# Nanobody design review: a Streptomyces nucleotidyltransferase domain

The target, from a Streptomyces nucleotidyltransferase domain-containing protein: MITPDGARLVREHTVYSCVMGSRAFGLATAGSDTDRRGVFLAPTPLFWGFTKPPSHVEGPAEEQFSWELERFCELALRANPNVLECLHSPLVERIDATGRELVALRSAFLSRS

The starting nanobody (VHH): DVQLVESGGGLVQPGGSLRLSCAASGRTSSIYYVGWFRQAPGKAREFVVAIYNDDRTVDAVSLEGRFTISRDNAKNTVYLQINSLRPEDTAVYYCASSTKEPTAPVRRPREYDYWGQGTLVTVSS

A model of the two together, with the target as the first chain:
Amino acid sequence: MITPDGARLVREHTVYSCVMGSRAFGLATAGSDTDRRGVFLAPTPLFWGFTKPPSHVEGPAEEQFSWELERFCELALRANPNVLECLHSPLVERIDATGRELVALRSAFLSRS
Amino acid sequence: DVQLVESGGGLVQPGGSLRLSCAASGRTSSIYYVGWFRQAPGKAREFVVAIYNDDRTVDAVSLEGRFTISRDNAKNTVYLQINSLRPEDTAVYYCASSTKEPTAPVRRPREYDYWGQGTLVTVSS
Repeated sequence: MITPDGARLVREHTVYSCVMGSRAFGLATAGSDTDRRGVFLAPTPLFWGFTKPPSHVEGPAEEQFSWELERFCELALRANPNVLECLHSPLVERIDATGRELVALRSAFLSRS
Repeated sequence: DVQLVESGGGLVQPGGSLRLSCAASGRTSSIYYVGWFRQAPGKAREFVVAIYNDDRTVDAVSLEGRFTISRDNAKNTVYLQINSLRPEDTAVYYCASSTKEPTAPVRRPREYDYWGQGTLVTVSS
């Protein structure tokens, strides 16, 4: 089994993706950047592979950054502001059932902070 | 509590190659990633390439793979190999590092807490 590269992980396995610059876009101009943040869940290794998925992936878009799901949750439990802001974005571009469960947990992450 | 010193800059001809060094000292075991940036006269500082502590790399797509980063952990030194040099590569080259886990693309200068003084590369036609 071939471990997917980072771009493939983001393309195929993103459970949640949002635009972070969206909070500032009420004031944005034509030249404003678009910061994308996502969460991916790497496929469970079938019994043939032992490669650990990366904790994060940059790209494929230039200002795009995505966390692996377990790492994302660890950072959220530590009240990391970048991760918590990501969960509250008003501009969600992609979300599946796992992503909806993640968003449903956002108040629990805040109560720990 | 991390110090970075670049070296290896100089005058080169177009089409040539050059290797820059970034020697780190201080709390080097805490470094998560090292990046190279450059600044041409009158231009904004530009991301070139970075390397994480697990050896994954990120490079600027616009530089067409001409810039290769590598690391020698025994010497606490990161290298930038520049190939097929062009006059537009003339700039002061800076290395930078962070002791914080990344939560944003490492191409952003604000993700780096420690910076070297820079080394000048001049490509004359």

## The site

Residues are numbered sequentially along each chain, not by an antibody scheme. Every structure and binding effect described here is computed, and none is measured.

The site includes the target's strand residues H56, E58, F65 and W67, acidic loop residues D35, E62 and E63, and helical residues R71 and N82. The binder meets it with Y52 and R56 from CDR2 and with much of CDR3, from E101 to R108. Each step applies one or more swaps to the incumbent, the best design so far.

## CDR3 and the target's aromatic patch

Step 1 is T103L. The binder's T103 rests against the target's W67 and N82 and hydrogen-bonds to N82. Incorporating T103L is predicted to leave affinity about the same, so the incumbent stays. Leucine keeps both packing partners and adds target N80, but gives up the hydrogen bond, and binder R107 loses its salt bridge to target E62. The extra packing may offset those losses.

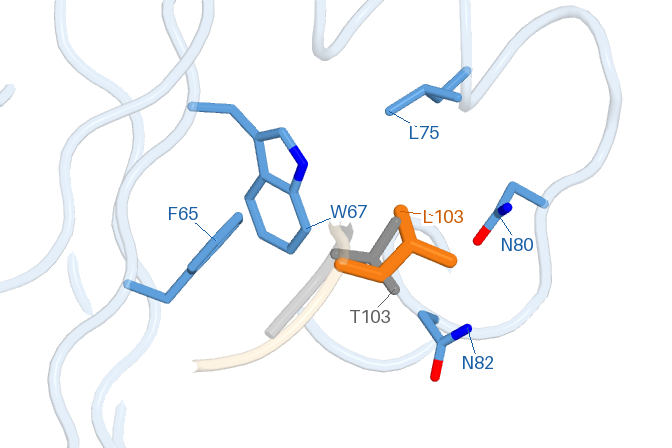
T103L beside target W67, N80 and N82, with the old side chain gray, the new one orange and target residues blue. Each close-up shows one of several predicted models, with close polar atoms joined by dashes; the text follows the consensus of the predictions, so the two can differ.

Step 2, P102F/T103W, replaces that threonine together with binder P102, which lies against target H56 and F65. The binder is predicted to be far looser than the incumbent, and the pair is dropped. No reliable pose emerges. Two large neighboring rings may crowd the surface, or the loop may need proline's rigidity.

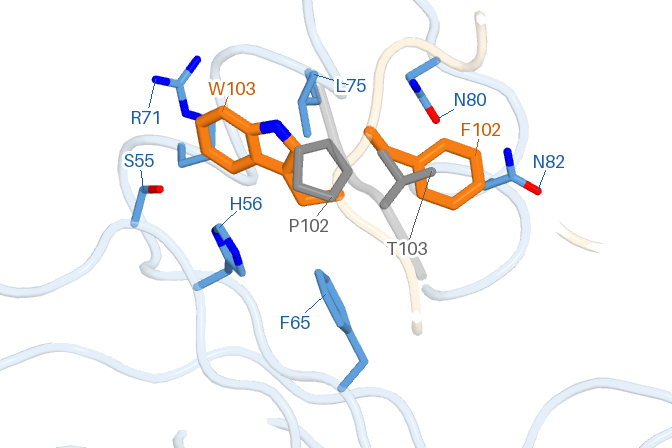
P102F/T103W with target H56, F65, L75 and N82.

Step 3 is Y52N/T103A/P105I/R108N. Besides T103, it replaces Y52, hydrogen-bonded to target H56 and E58; P105, packed against target E63 and F65; and R108, paired with target D35 and E63 but close to positive R37. Modeling suggests that the binder loses much of its affinity, and the set is discarded. The complex is too uncertain to interpret, and so many contacts are at stake that no single swap can be blamed.

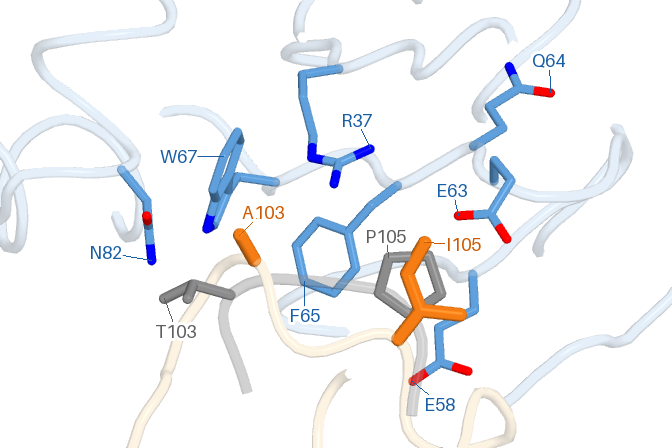
The T103A and P105I swaps near target E63, F65, W67 and N82.

Step 4, R56L/R107Y, replaces two binder arginines. R56 hydrogen-bonds to the backbone of target H56, while R107 grips target E62 through a salt bridge, packing and a hydrogen bond to its backbone. These swaps greatly weaken predicted binding and are not kept. The binder cannot be placed with confidence. Losing two positive charges against an acidic surface is one plausible cause.

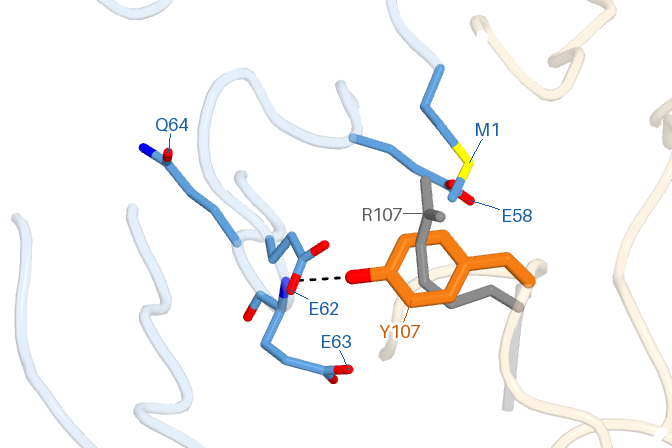
The R107Y swap near target E58, E62 and E63.

Step 5 is T103Y, again replacing the threonine that touches target W67 and N82. Predicted affinity turns out higher, and this becomes the incumbent. Y103 packs against both residues and hydrogen-bonds through its own backbone to target R37, although the bond to N82 and the salt bridge from binder R107 to target E62 disappear. Since leucine brings no gain here, the ring's shape or the new backbone bond probably matters more than hydrophobicity alone.

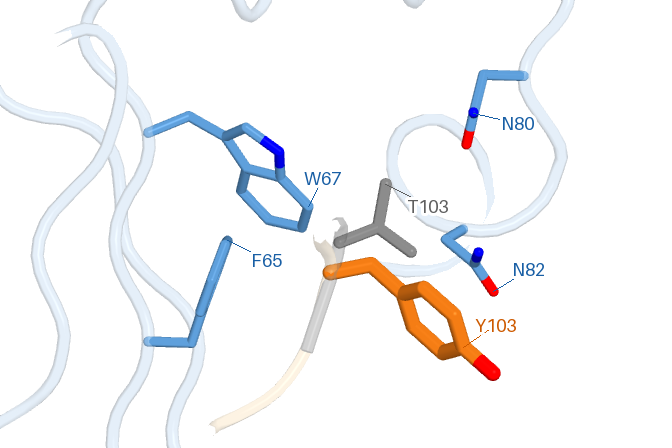
T103Y among target F65, W67, N80 and N82.

Step 6, P105G, removes the binder proline that sits on target E63 and F65. The thing to know about this swap is that it sharply weakens the modeled interaction, so proline stays. Glycine only grazes target E58 and F65. Binder E101 trades its contact with target L75 for S55 and H56, and binder R56 loses its hydrogen bonds to target H56. These scattered changes suggest that proline holds the loop in shape as well as filling space.

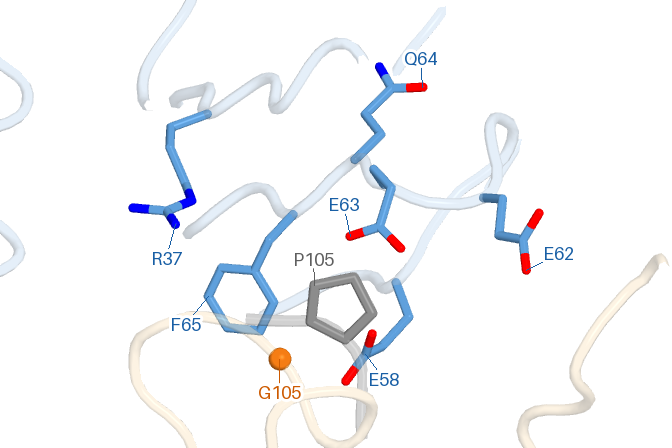
P105G near target E58, E63 and F65.

## The target's strand from H56 to E58

Step 7 is R56Y/V106S. In the incumbent, binder R56 packs against and hydrogen-bonds to target H56, and V106 bonds through its backbone to target E58. Incorporating the pair is predicted to boost affinity, and both swaps carry forward. Y56 lies across target P54, H56 and V57 and hydrogen-bonds to the backbone of E58. S106 keeps the backbone bond and adds a second bond to E58, as suits a hydroxyl beside a carboxylate. Either swap, or both, could account for the gain.

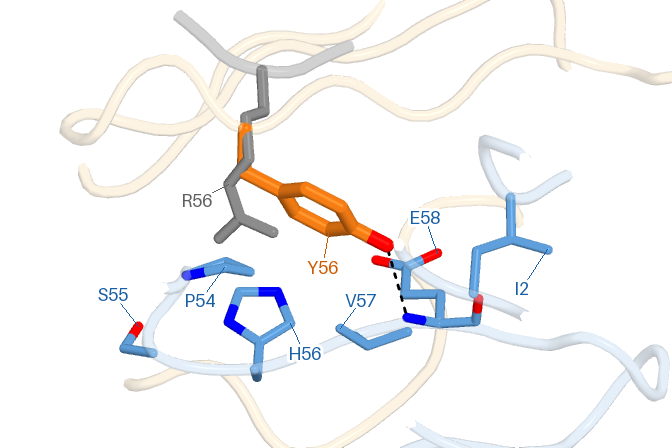
The R56Y swap beside target P54, H56, V57 and E58.

Step 8, D54N/P105R, changes binder D54, hydrogen-bonded to the backbone of target S55, and P105, now resting on target E63. By prediction, the binder is much looser than the incumbent, which stands. There is no trustworthy pose to inspect. Arginine might seem suited to the nearby acids, but it is long and flexible, and losing the proline may again unsettle the loop. The share due to D54N is unknown.

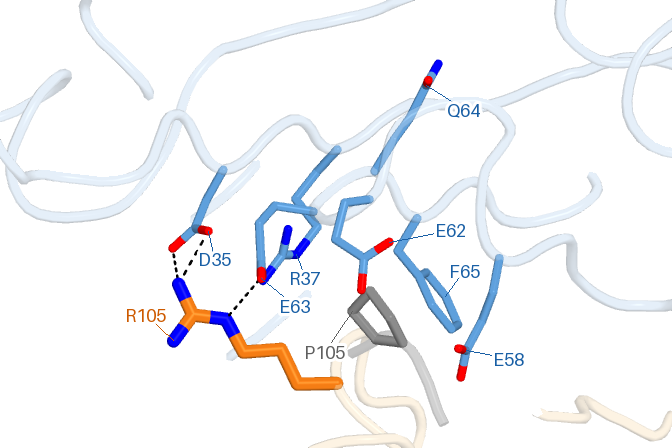
The P105R swap near target D35, E58, E62 and E63.

Step 9 is Y52V/S106T. Both old binder residues hydrogen-bond to target E58, and Y52 also bonds to and packs against target H56. Modeling suggests a large loss of affinity, and neither swap is kept. The binder finds no dependable placement. Valine lacks tyrosine's reach and hydroxyl, making it the likelier cause, though threonine's extra methyl could also interfere.

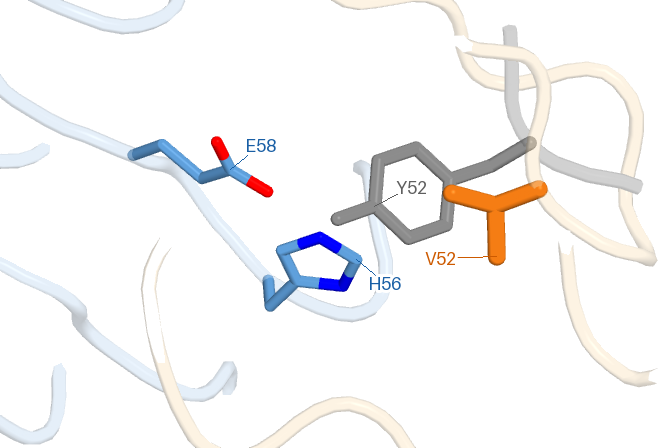
The Y52V swap opposite target H56 and E58.

## The flanks of CDR3

Step 10, K100S, changes a binder lysine with no lasting target contact. The swap leaves predicted binding essentially as it is, and the incumbent remains. Serine makes no lasting contact either, which fits a position outside the interface.

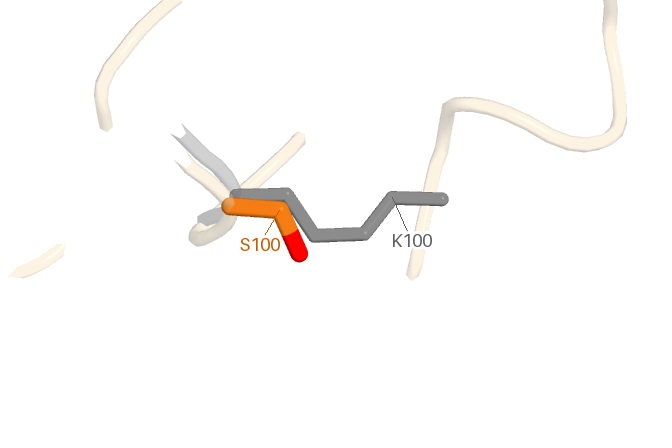
K100S, with no target residue close enough to be drawn.

Step 11 is K100S/P109E/R110N/E111N, at binder positions that all lack steady contact with the target. Computed affinity comes out higher, and the whole set enters the incumbent. The new residues also stay clear of the target, and binder Y103 loses its packing against target W67, so the contacts do not explain the gain. A change in loop conformation or overall charge is possible. K100S is neutral alone, which points to the other swaps or to the combination.

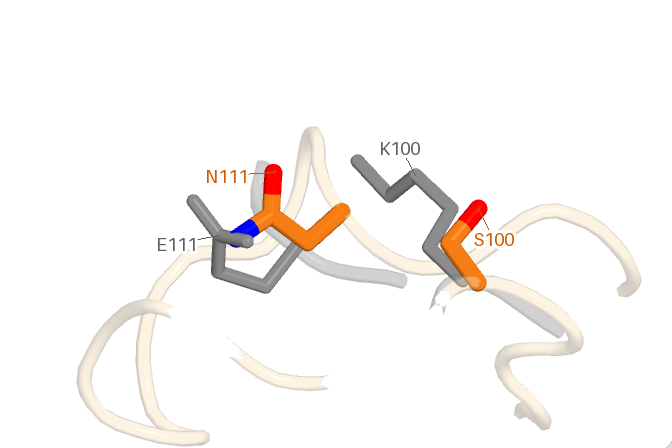
The K100S and E111N swaps, with no target residue close enough to be drawn.

## CDR2 and the center of CDR3

Step 12, Y52H, replaces the binder tyrosine that hydrogen-bonds to target H56 and E58 and packs against H56. This swap is predicted to weaken the interaction severely, and tyrosine stays. Histidine keeps the contacts with target H56 but misses E58, and the pose shifts. Binder D54 lets go of target S55, and binder Y56 leaves target P54. Tyrosine's ability to span both strand residues probably keeps CDR2 in register.

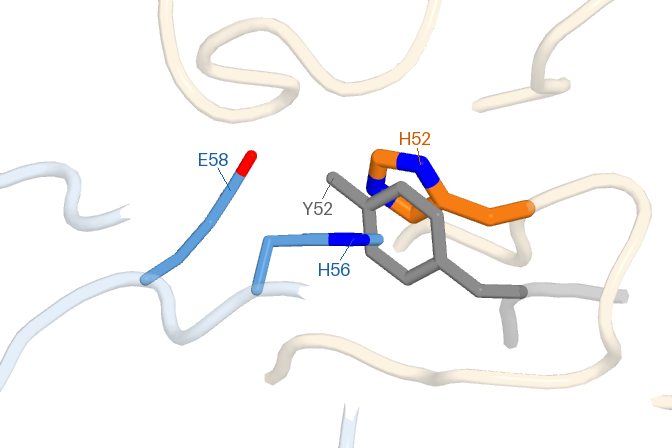
Y52H opposite target H56 and E58.

Step 13 is Y103L/P105R/S106F/R107L. These binder positions supply, in order, the contacts with target R37 and N82, the packing on E63, the hydrogen bonds to E58 and the salt bridge to E62. Incorporating the set is predicted to cut affinity steeply, and it is dropped. No credible pose results. Putting hydrophobic side chains opposite acids while removing the proline is a likely burden, but the effects cannot be separated.

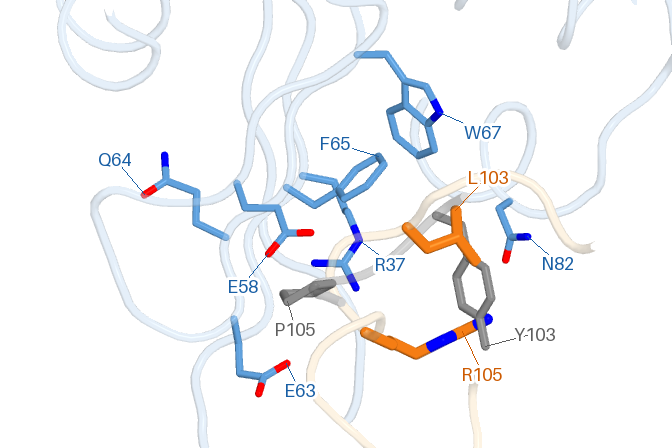
The Y103L and P105R swaps, laid onto the incumbent's pose, near target R37, E63, F65, W67 and N82.

Step 14, Y56W, enlarges the binder ring that covers target P54, H56 and V57 and bonds to the backbone of E58. The binder is expected to be looser than the incumbent, so Y56 remains. Tryptophan keeps target P54 but otherwise touches T3 and G6 instead of the strand, and binder D54 loses its bond to target S55. The larger ring, lacking a hydroxyl, seems to fit the strand less well.

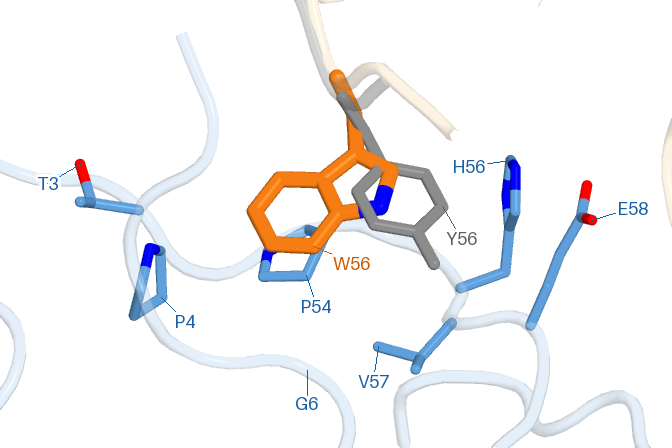
Y56W near target T3, G6, P54, H56, V57 and E58.

Step 15 is D54N/Y56H/P102Y/P105L. Binder D54 and Y56 hold the target from P54 to E58, while the prolines rest on target H56, F65 and E63. Modeling suggests that the binder sheds much of its affinity, and the incumbent holds. In a shifted pose, binder N54 bonds to target S55 and H56, the new histidine touches target V57 and E58, Y102 moves to target P81, and L105 meets target E58 and E63. Despite further new packing on target H56 and F65, binder Y103 loses target R37 and N82, and binder E101 loses target L75. Fresh contacts apparently cannot make up for a displaced CDR3.

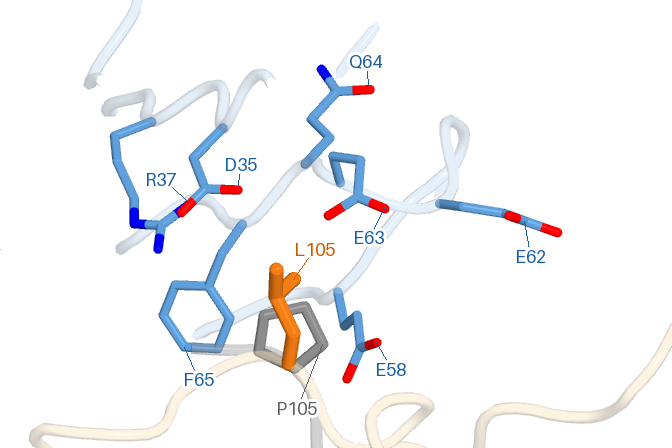
The P105L swap near target E58, E62, E63 and F65.

Step 16 repeats P105G on the current incumbent, where the proline packs against target E63. The swap weakens predicted binding, less drastically than in step 6, and is not kept. Glycine again only brushes target E58 and F65. Binder Y103 gains packing on target R37 and W67, R107 switches its salt bridge from target E62 to E58, and R108 loses its bridge to target D35 while moving away from R37. This rearrangement again suggests that proline positions its neighbors.

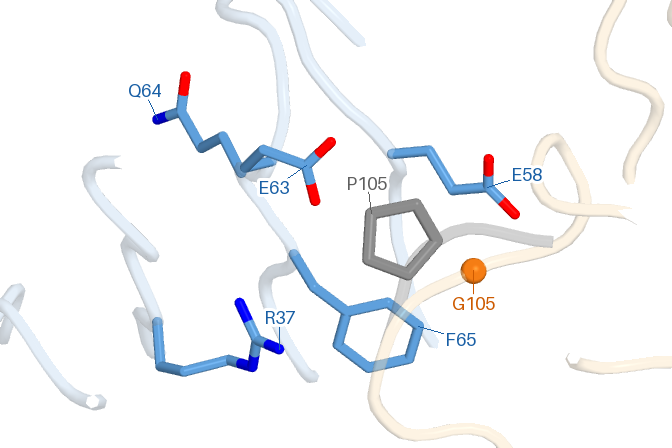
P105G near target R37, E58, E63 and F65.

## What this target wants from a binder

The best design comes from step 11 and carries R56Y/K100S/T103Y/V106S/P109E/R110N/E111N. It has a confidently modeled interface and is predicted to bind far better than the start.

Its sequence: DVQLVESGGGLVQPGGSLRLSCAASGRTSSIYYVGWFRQAPGKAREFVVAIYNDDYTVDAVSLEGRFTISRDNAKNTVYLQINSLRPEDTAVYYCASSTSEPYAPSRRENNYDYWGQGTLVTVSS

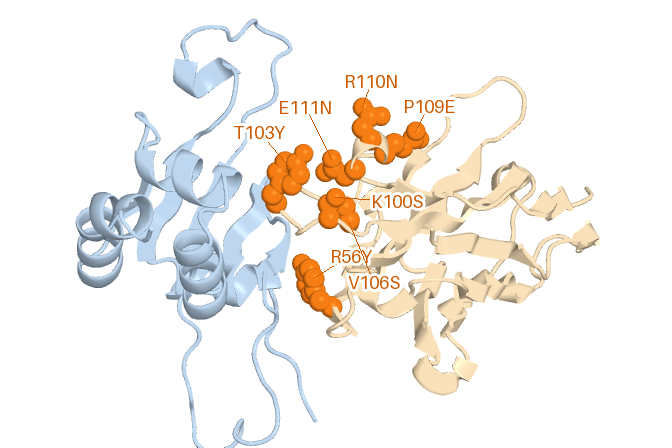
The final complex, with the target pale blue, the binder pale orange and side chains that differ from the start shown as orange spheres.

In CDR2, the predictions favor tyrosine at binder position 52, spanning target H56 and E58, and at 56, lying along target P54 to V57. Binder D54 and V58 add contacts with target S55 and E58.

In CDR3, they favor tyrosine at 103 beside target N82 and R37, and proline at 105 against target E63. A small hydroxyl at 106 suits target E58, though its benefit appears only together with Y56. The best design also retains P102 on target H56 and F65, and the charge pairs of binder E101 with target R71, R107 with E62, and R108 with D35 and E63. None of those binder residues is swapped alone, so their individual importance is uncertain. Polar residues at 109 to 111 are favored as part of a set, for reasons the contacts do not reveal.

The predictions argue against histidine at 52, tryptophan at 56 and glycine at 105. They also disfavor every tested combination that removes Y52, P102, P105, R107 or R108. Overall, they favor a CDR3 that keeps its central prolines, tyrosines that both pack and hydrogen-bond, and polar or positive partners for the target's acids.